The starting design is an antibody Fv modelled against a histidine kinase from Pseudomonadota, possibly a single domain of it. It sits across two helical stretches and the loop joining them, with the heavy chain reaching both helices and the light chain gathered around the loop and the start of the second helix.

Target sequence: MTRYLVSEENPSGRKLEDILLELRADVLLRCTKISHDLRPEALHVLANNVKVLEHLTEAIELAQDSSHLLNRAFGPSQADKGGPPRIGEA

Starting design: VH: EVQLVQSGAEVKKPGSSVKVSCKASGGSFSIPGASWVRQAPGQGLEWMGAIVPVFGDTNYAQKFQGRVTITADESTSTAYMELSSLRSEDTAVYYCARWSAAQGGRYYWGQGTLVTVSS VL: NFMLTQPHSVSESPGKTVTISCTRSSGSIGSNYVQWYQQRPGSAPTTVIYENSKRPSGVPDRFSGSIDSSSNSASLTISGLKTEDEADYYCQSVGDDNRTLIFGGGTKLTVL

Predicted complex (target, then binder):
């Protein structure tokens, strides 16, 4: 049973892409706090966080594509209405 | 590896402005800091200012505050420096220096752009 | 902010060792990392030392950097001098406001 993701067993959970979008927004906000700092250690932290933002963007795209493919194959999720879960919602 | 290519040499009249470009290509992912440094003939390196490209935040040396504008276009990986109200004392080679995490984190330098200000 | 002071020039014979100093005017040299750049005539600067003592890939190990709290200075040491080492050398640090780059005045190294 997943702790965060929506499923038949966790109907109050959230879509993966929605959680990832919120995380990306939080990381971006953190980056703004060091955006004037020219110290090498601060520049390194900023470079790492920009890389994290890139990876989150890629993950969001994959999660959105998976949701699109599942909707085309099986229709919108029925897990919260007592129907069979989609792939990855069980 | 990071490669920085700057725009070509310029000859300007006093009172005009110049805008120098610096395009990054190749190398590692992020270049969070871009500084502009100039060097008058026979003189040392003089820092003018910097931008953090992702956020557009700028820091300017007090000497150039009000005359320099540093910008970036993230879609083309290009930073720009514009210096206004040019004087003969602004004759110099203008370098961009961009920080990259490559090889542990250091500045990479463009080839320099000669700006000559003459009446 | 502080100033970084370098000797105007140094000279030494091929094969010997030279040390170029970089003295910080106020506050501690250890508070902010020091970088060293080499600039050969007609060329752009290149990094030879970063973060006080680290060498980029491709920089010979005969280049070394250190800091000394008692003299409040950084030093670039070049052993086994070669004629190709003849260049201007600059130290650089970030100001205490974290928003400025501070360069030393530069040192001309002549290899005789």
């Amino acid at each position: 049973m997943t702790r965060y993701l929506v499923s038949e067993e966790n109907p109050s959970g959230r879509k993966l892409e929605d959680i990832l979008l919120e995380l990306r927004a939080d990381v971006l906000l953190r980056c703004t706090k060091i955006s004037h700092d020219l110290r090498p250690e601060a520049l390194h932290v900023l470079a790492n966080n920009v890389k994290v933002l890139e990876h989150l963007t890629e993950a969001i795209e994959l999660a959105q594509d998976s949701s699109h493919l599942l909707n085309r194959a099986f229709g919108p999720s029925q897990a919260d209405k007592g129907g069979p879960p989609r792939i990855g919602e069980a | 590896e990071v490669q920085l290519v700057q725009s070509g040499a310029e000859v300007k009249k006093p009172g005009s402005s110049v805008k120098v470009s610096c395009k990054a290509s190749g190398g590692s992912f992020s270049i969070p800091g871009a500084s502009w440094v100039r060097q008058a003939p026979g003189q040392g390196l003089e820092w003018m200012g910097a931008i953090v490209p992702v956020f557009g935040d700028t820091n300017y040396a007090q000497k150039f505050q009000g005359r320099v504008t540093i910008t970036a276009d993230e879609s083309t990986s290009t930073a720009y420096m514009e210096l206004s109200s040019l004087r003969s004392e602004d004759t110099a080679v203008y370098y961009c220096a961009r920080w990259s995490a490559a090889q542990g984190g250091r500045y990479y330098w463009g080839q320099g752009t000669l700006v000559t200000v003459s009446s | 902010n502080f100033m970084l002071t370098q000797p105007h020039s140094v000279s030494e014979s091929p094969g010997k060792t030279v040390t170029i100093s970089c003295t910080r005017s106020s506050g501690s040299i250890g508070s902010n990392y020091v970088q060293w750049y080499q600039q050969r005539p007609g060329s752009a600067p290149t990094t030879v030392i970063y973060e006080n003592s680290k060498r980029p890939s491709g920089v010979p190990d005969r280049f070394s950097g250190s800091i000394d709290s008692s003299s409040n200075s950084a030093s670039l040491t070049i052993s086994g001098l070669k004629t190709e080492d003849e260049a201007d050398y600059y130290c650089q640090s970030v100001g205490d406001d974290n928003r400025t780059l501070i360069f030393g005045g530069g040192t001309k190294l002549t290899v005789l």

Numbering is sequential along each chain, and residues without a chain label belong to the target. Heavy-chain Phe55 lies against the first helix, while heavy-chain Ser30, Pro32 and Trp99 meet the second. In the loop, Leu38 is surrounded by heavy-chain Ala50 and light-chain Val94 and Leu101, and hydrogen bonds reach Ser35, His36 and the Leu38 backbone. All structures and binding effects are computed, not measured.

## Candidate 1

Heavy-chain Asn59 to Trp replaces a CDR-H2 residue that hydrogen-bonds to the His36 backbone. Predicted affinity is essentially unchanged, and the starting design remains the incumbent, the best so far. The indole rests against His36 and Leu38, perhaps compensating for the lost bond.

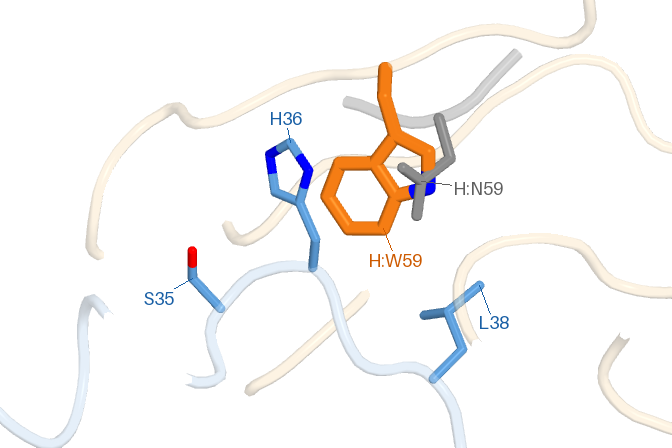
Heavy-chain Asn59 to Trp, with the old side chain gray, the new one orange, and target Ser35, His36 and Leu38 blue. Dashes in these pictures mark polar contacts in a single prediction; the text goes by what most predictions agree on, which may be fewer bonds.

## Candidate 2

Heavy-chain Tyr107 to Asp accompanies light-chain Val94 to Tyr. The original tyrosine grazes Leu38 and Leu43, and the valine contacts Leu38 and Arg39. Predicted affinity decreases. The complex cannot be modelled reliably, so contacts offer no explanation.

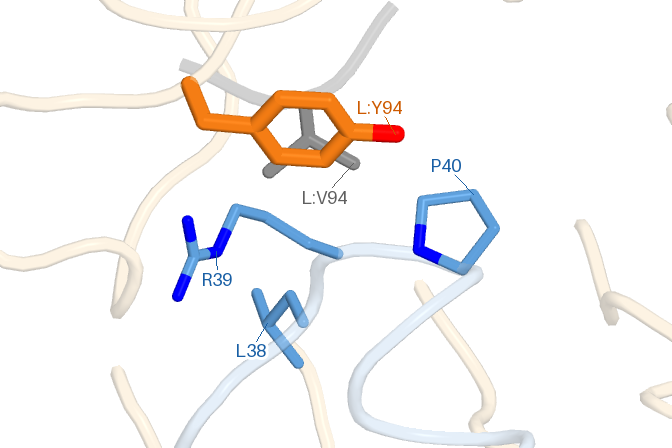
Light-chain Val94 to Tyr beside Leu38, Arg39 and Pro40.

## Candidate 3

Heavy-chain Ser30 to Ile and Asn59 to Pro alter residues that meet Val50 and the His36 backbone, respectively. The pair lowers predicted affinity. No dependable structure emerges; proline cannot supply the asparagine's hydrogen bond, but either substitution could be responsible.

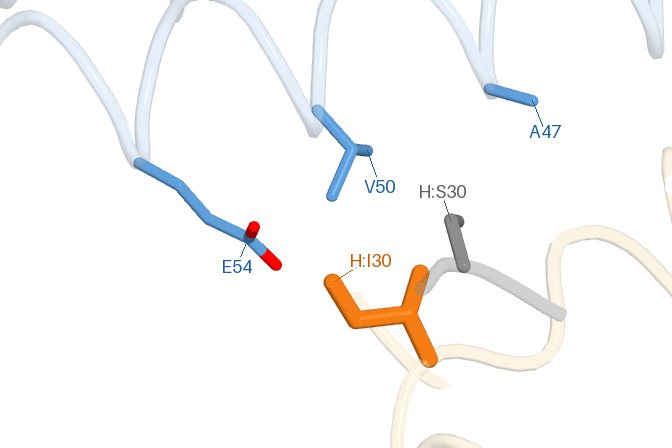
Heavy-chain Ser30 to Ile near Ala47, Val50 and Glu54.

## Candidate 4

Heavy-chain Phe55 to Leu is paired with light-chain Thr100 to Leu. The ring covers Leu28, Cys31, Thr32 and Ser35, whereas the threonine only brushes Leu38. Predicted affinity holds level. Heavy-chain Leu55 retains just Thr32 and light-chain Leu100 stays peripheral, suggesting that the ring's broad coverage is dispensable.

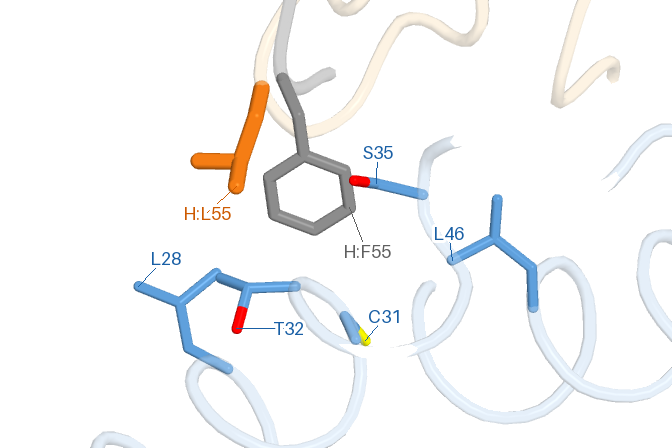
Heavy-chain Phe55 to Leu beside Leu28, Cys31, Thr32 and Ser35.

## Candidate 5

Heavy-chain Asp57 to Thr changes a CDR-H2 residue that hydrogen-bonds to Ser35 and lies against it and His36. Predicted affinity increases, and this candidate becomes the incumbent. Threonine keeps the packing and bonds to the Ser35 backbone, although light-chain Arg99 loses its bond to His36. A neutral side chain may cost less to bury here than a carboxylate.

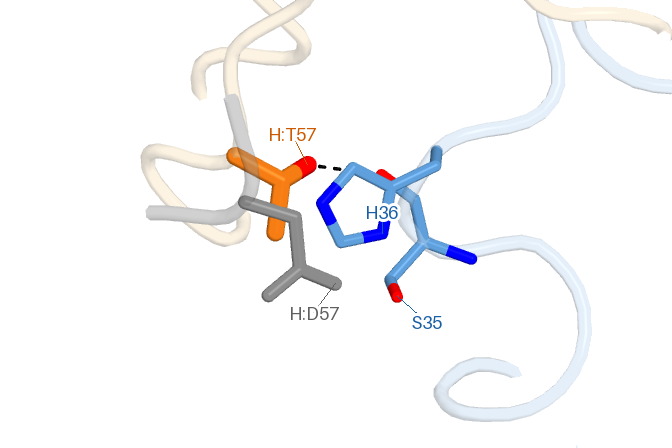
Heavy-chain Asp57 to Thr with Ser35 and His36.

## Candidate 6

Light-chain Thr100 to Ala trims a CDR-L3 residue at the fringe of Leu38. There is no appreciable change in predicted affinity. Alanine is equally marginal, so this side chain probably contributes little.

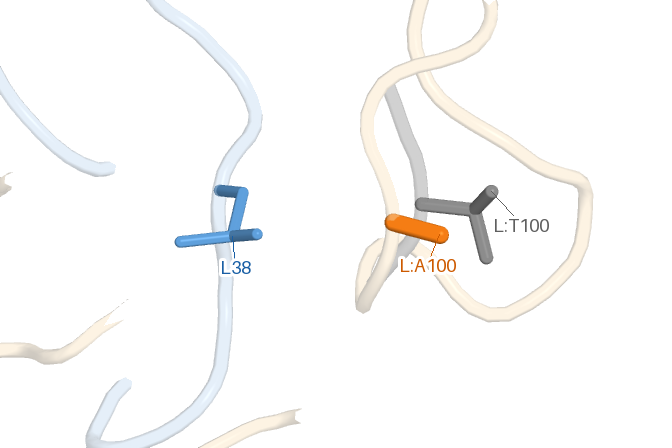
Light-chain Thr100 to Ala near Leu38.

## Candidate 7

Heavy-chain Ala50 to Leu and light-chain Arg99 to His replace residues touching Leu38 and His36, respectively. Predicted affinity decreases sharply. With no trustworthy model of the complex, crowding at Leu38 and weaker contact with His36 remain conjectures.

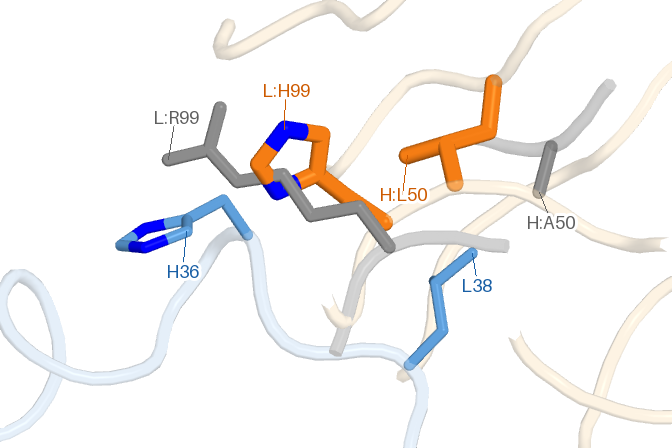
Light-chain Arg99 to His and heavy-chain Ala50 to Leu, with His36 and Leu38.

## Candidate 8

Light-chain Asn98 to Pro alters a CDR-L3 residue that contacts Asp37 and Arg39 and shares a backbone-to-backbone hydrogen bond with Leu38. A large decrease in predicted affinity follows. Those contacts persist, but heavy-chain Asn59 loses its bond to His36. Proline's restricted backbone may strain the fit, though the contacts hardly explain so large a loss.

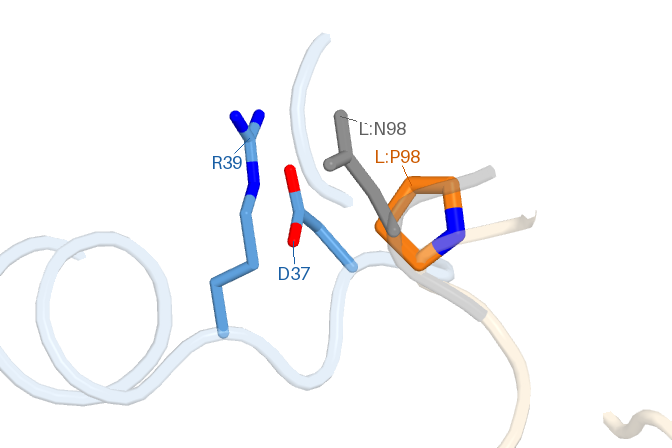
Light-chain Asn98 to Pro beside Asp37 and Arg39.

## Candidate 9

Heavy-chain Ser28 to Arg, at the edge of Lys51, joins light-chain Val94 to Tyr, against Leu38 and Arg39. Predicted affinity falls steeply. The arginine finds no stable partner, the tyrosine additionally reaches Pro40, and heavy-chain Pro32 leaves Ala47. Both candidates carrying this tyrosine fare poorly, suggesting excess bulk, although neither isolates it.

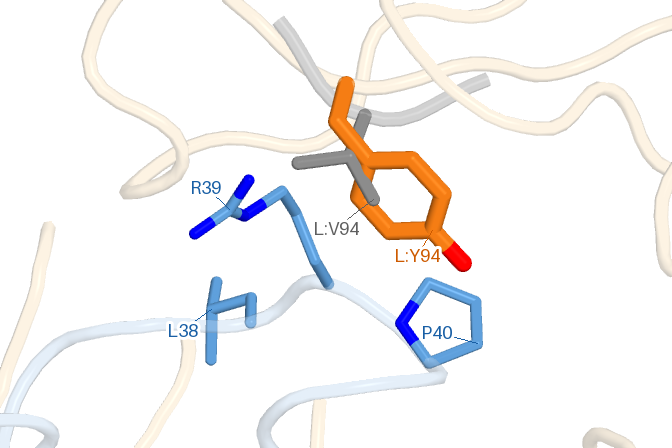
Light-chain Val94 to Tyr with Leu38, Arg39 and Pro40.

## Candidate 10

Heavy-chain Ala50 to Tyr and light-chain Val94 to Ser both change neighbours of Leu38; the valine also meets Arg39. Together they greatly decrease predicted affinity. Tyrosine maintains contact with Leu38, but serine scarcely reaches the target, and heavy-chain Asn59 loses its bond to His36. Disturbed nonpolar packing around Leu38 is a plausible cause.

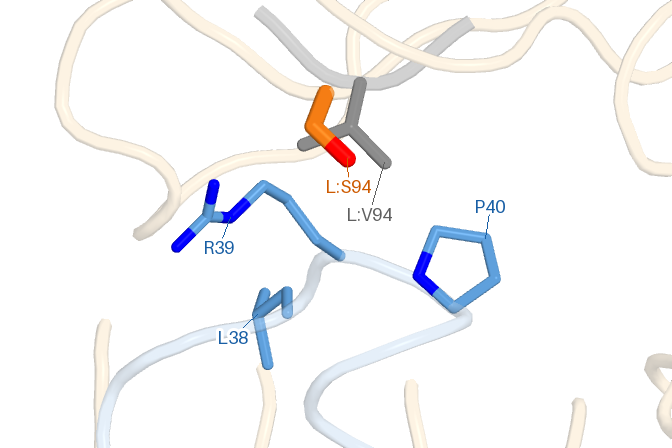
Light-chain Val94 to Ser near Leu38, Arg39 and Pro40.

## Candidate 11

Heavy-chain Ser28 to Asp and Ala50 to His replace residues that skim Lys51 and contact Leu38, respectively. Predicted affinity stays about the same. Each new residue keeps its predecessor's contact, and the heavy-chain Gly104 backbone gains a bond to His44. Some extra volume thus seems acceptable at heavy-chain position 50.

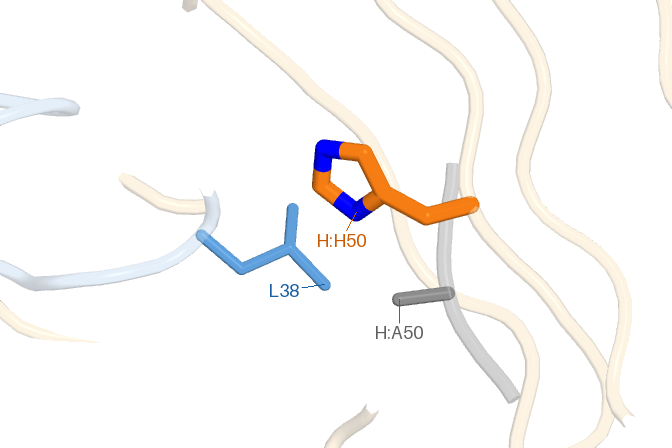
Heavy-chain Ala50 to His beside Leu38.

## Candidate 12

Heavy-chain Pro32 to Ile and Gly33 to Thr are adjacent in CDR-H1. The proline rests on Leu43, Leu46 and Ala47, while the glycine hardly reaches Leu43. The pair increases predicted affinity and is carried forward in the new incumbent.

Isoleucine covers Leu46 and Ala47, and threonine takes over Leu43. Heavy-chain Phe55 gains Leu46 and the heavy-chain Gly104 backbone bonds to His44, while heavy-chain Ala50 loosens from Leu38. Fuller packing on this hydrophobic helix face probably helps, but the substitutions cannot be credited separately.

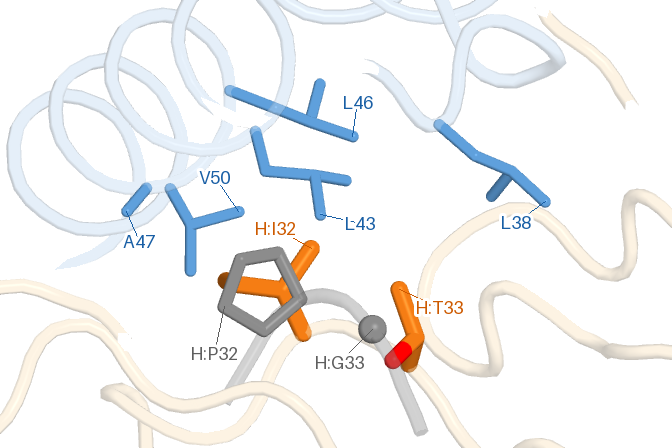
Heavy-chain Pro32 to Ile and Gly33 to Thr, with Leu43, Leu46 and Ala47.

## Candidate 13

Heavy-chain Phe29 to Tyr adds a hydroxyl to a CDR-H1 ring that lies against Glu54 in the incumbent. The substitution leaves predicted affinity much as it was. Tyrosine keeps that contact, and its hydroxyl apparently adds nothing useful.

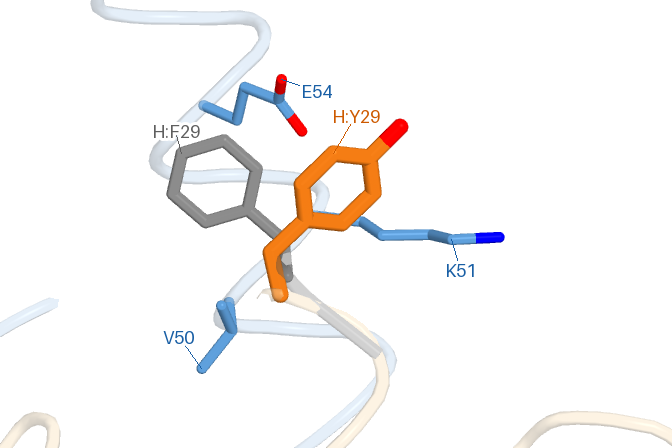
Heavy-chain Phe29 to Tyr near Val50, Lys51 and Glu54.

## Candidate 14

Heavy-chain Phe55 to Ser and Thr57 to Ser shrink two CDR-H2 residues. The ring spans Leu28, Cys31, Thr32, Ser35 and Leu46; the threonine bonds to Ser35 and touches His36. Predicted affinity is little altered. Heavy-chain Ser55 touches Thr32 and bonds to Ser35, which heavy-chain Ser57 still contacts. That bond, with new packing of heavy-chain Ile32 and Val54 against Val50, may offset the missing ring.

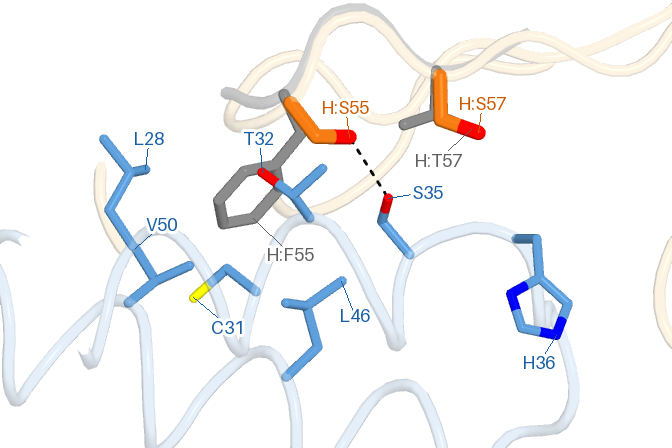
Heavy-chain Phe55 to Ser and Thr57 to Ser, with Thr32, Ser35 and His36.

## Candidate 15

Heavy-chain Phe55 to His changes the same helix-spanning ring, while light-chain Leu101 to Val shortens a partner of Leu38. Predicted affinity decreases markedly. Histidine keeps Cys31, Thr32 and Ser35 but loses Leu28 and Leu46, and valine only grazes Leu38. Since other candidates tolerate losing the phenylalanine, the light-chain substitution is the likelier, though unproven, cause.

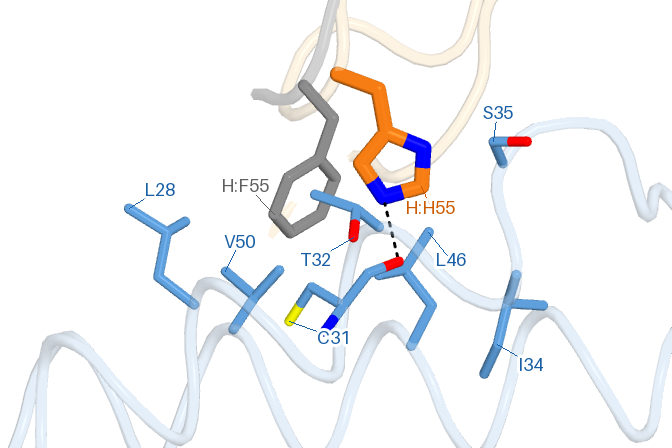
Heavy-chain Phe55 to His beside Cys31, Thr32 and Ser35.

## Candidate 16

Heavy-chain Phe55 to Asn removes the ring from both helices, and heavy-chain Gly104 to Gln alters a CDR-H3 residue whose backbone bonds to His44. The result is lower predicted affinity. Asparagine bonds to Ser35, as serine does, and the His44 bond survives. The contacts leave the decrease unexplained, though glycine's conformational freedom may matter.

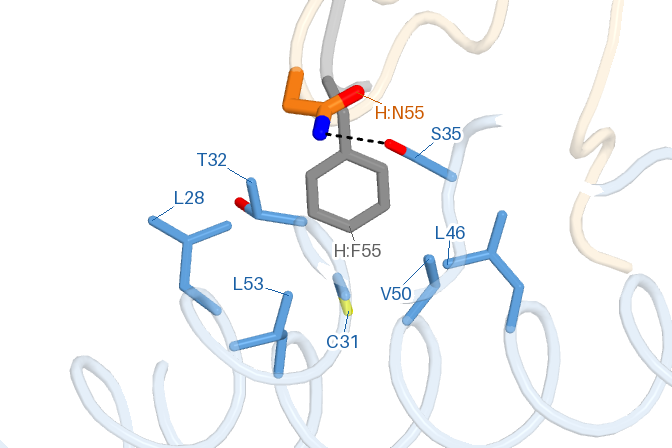
Heavy-chain Phe55 to Asn near Thr32, Ser35 and Leu46.

## Candidate 17

Heavy-chain Ala50 to Trp and Gly104 to Leu enlarge residues that brush Leu38 and bond to His44, respectively. Predicted affinity drops far below the incumbent's. Tryptophan meets His36 and Leu38 and the His44 bond remains, but heavy-chain Thr33 loses Leu43, heavy-chain Asn59 its His36 bond, and light-chain Tyr33 its contact with Glu41. Bulk at either site may displace neighbouring loops.

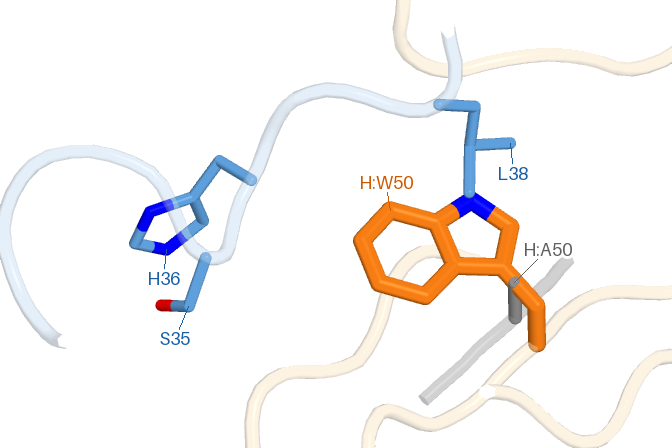
Heavy-chain Ala50 to Trp with Ser35, His36 and Leu38.

## Candidate 18

Heavy-chain Phe29 to His replaces the ring against Glu54 with a smaller, polar one. Predicted affinity is comparable, and the incumbent stands. Histidine only skims Lys51 and Glu54, implying that close packing here matters little.

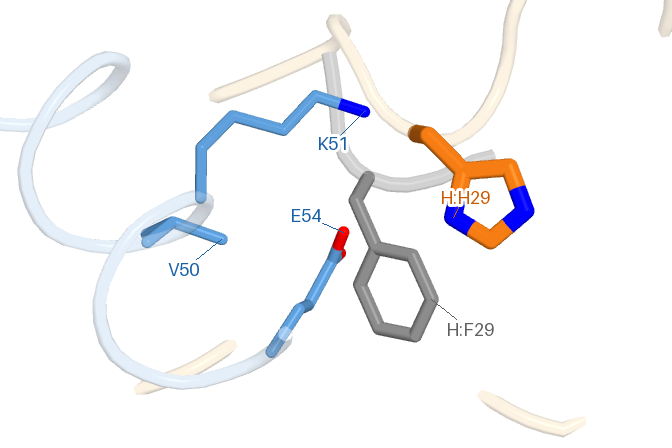
Heavy-chain Phe29 to His near Val50, Lys51 and Glu54.

## What the predictions favor

Candidate 12 ranks highest, carrying heavy-chain Pro32 to Ile, Gly33 to Thr and Asp57 to Thr. Its predicted affinity is far above that of the starting design, and its interface is modelled with moderate confidence.

Final design: VH: EVQLVQSGAEVKKPGSSVKVSCKASGGSFSIITASWVRQAPGQGLEWMGAIVPVFGTTNYAQKFQGRVTITADESTSTAYMELSSLRSEDTAVYYCARWSAAQGGRYYWGQGTLVTVSS VL: NFMLTQPHSVSESPGKTVTISCTRSSGSIGSNYVQWYQQRPGSAPTTVIYENSKRPSGVPDRFSGSIDSSSNSASLTISGLKTEDEADYYCQSVGDDNRTLIFGGGTKLTVL

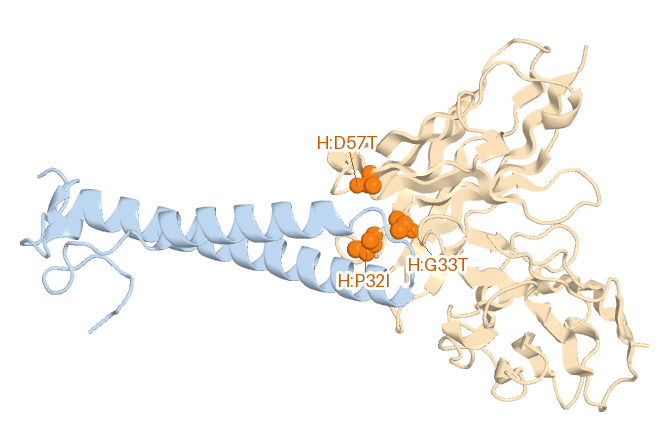
The final complex, with the target pale blue, the binder pale orange and side chains differing from the start as orange spheres.

Along the target's loop, the predictions favor neutral threonine over aspartate at heavy-chain 57, asparagine at light-chain 98, and aliphatic side chains fitted to Leu38, as light-chain Val94 and Leu101 are. Heavy-chain 59 can meet His36 through either a hydrogen bond or aromatic packing. On the second helix, they favor heavy-chain Ile32 and Thr33 together against Leu43, Leu46 and Ala47. Heavy-chain Trp99 and light-chain Tyr33 and Glu51 also contact this helix, but are untested. Heavy-chain 29 and light-chain 100 are permissive, as is heavy-chain 55 in some combinations.

The clearest thing to avoid is proline at light-chain 98. Paired substitutions also argue, less directly, against resizing light-chain Val94, shortening light-chain Leu101, replacing heavy-chain Gly104, or placing leucine, tyrosine or tryptophan at heavy-chain 50. Overall, the predictions favor a binder that packs closely on the hydrophobic helix face while preserving the fit around Leu38.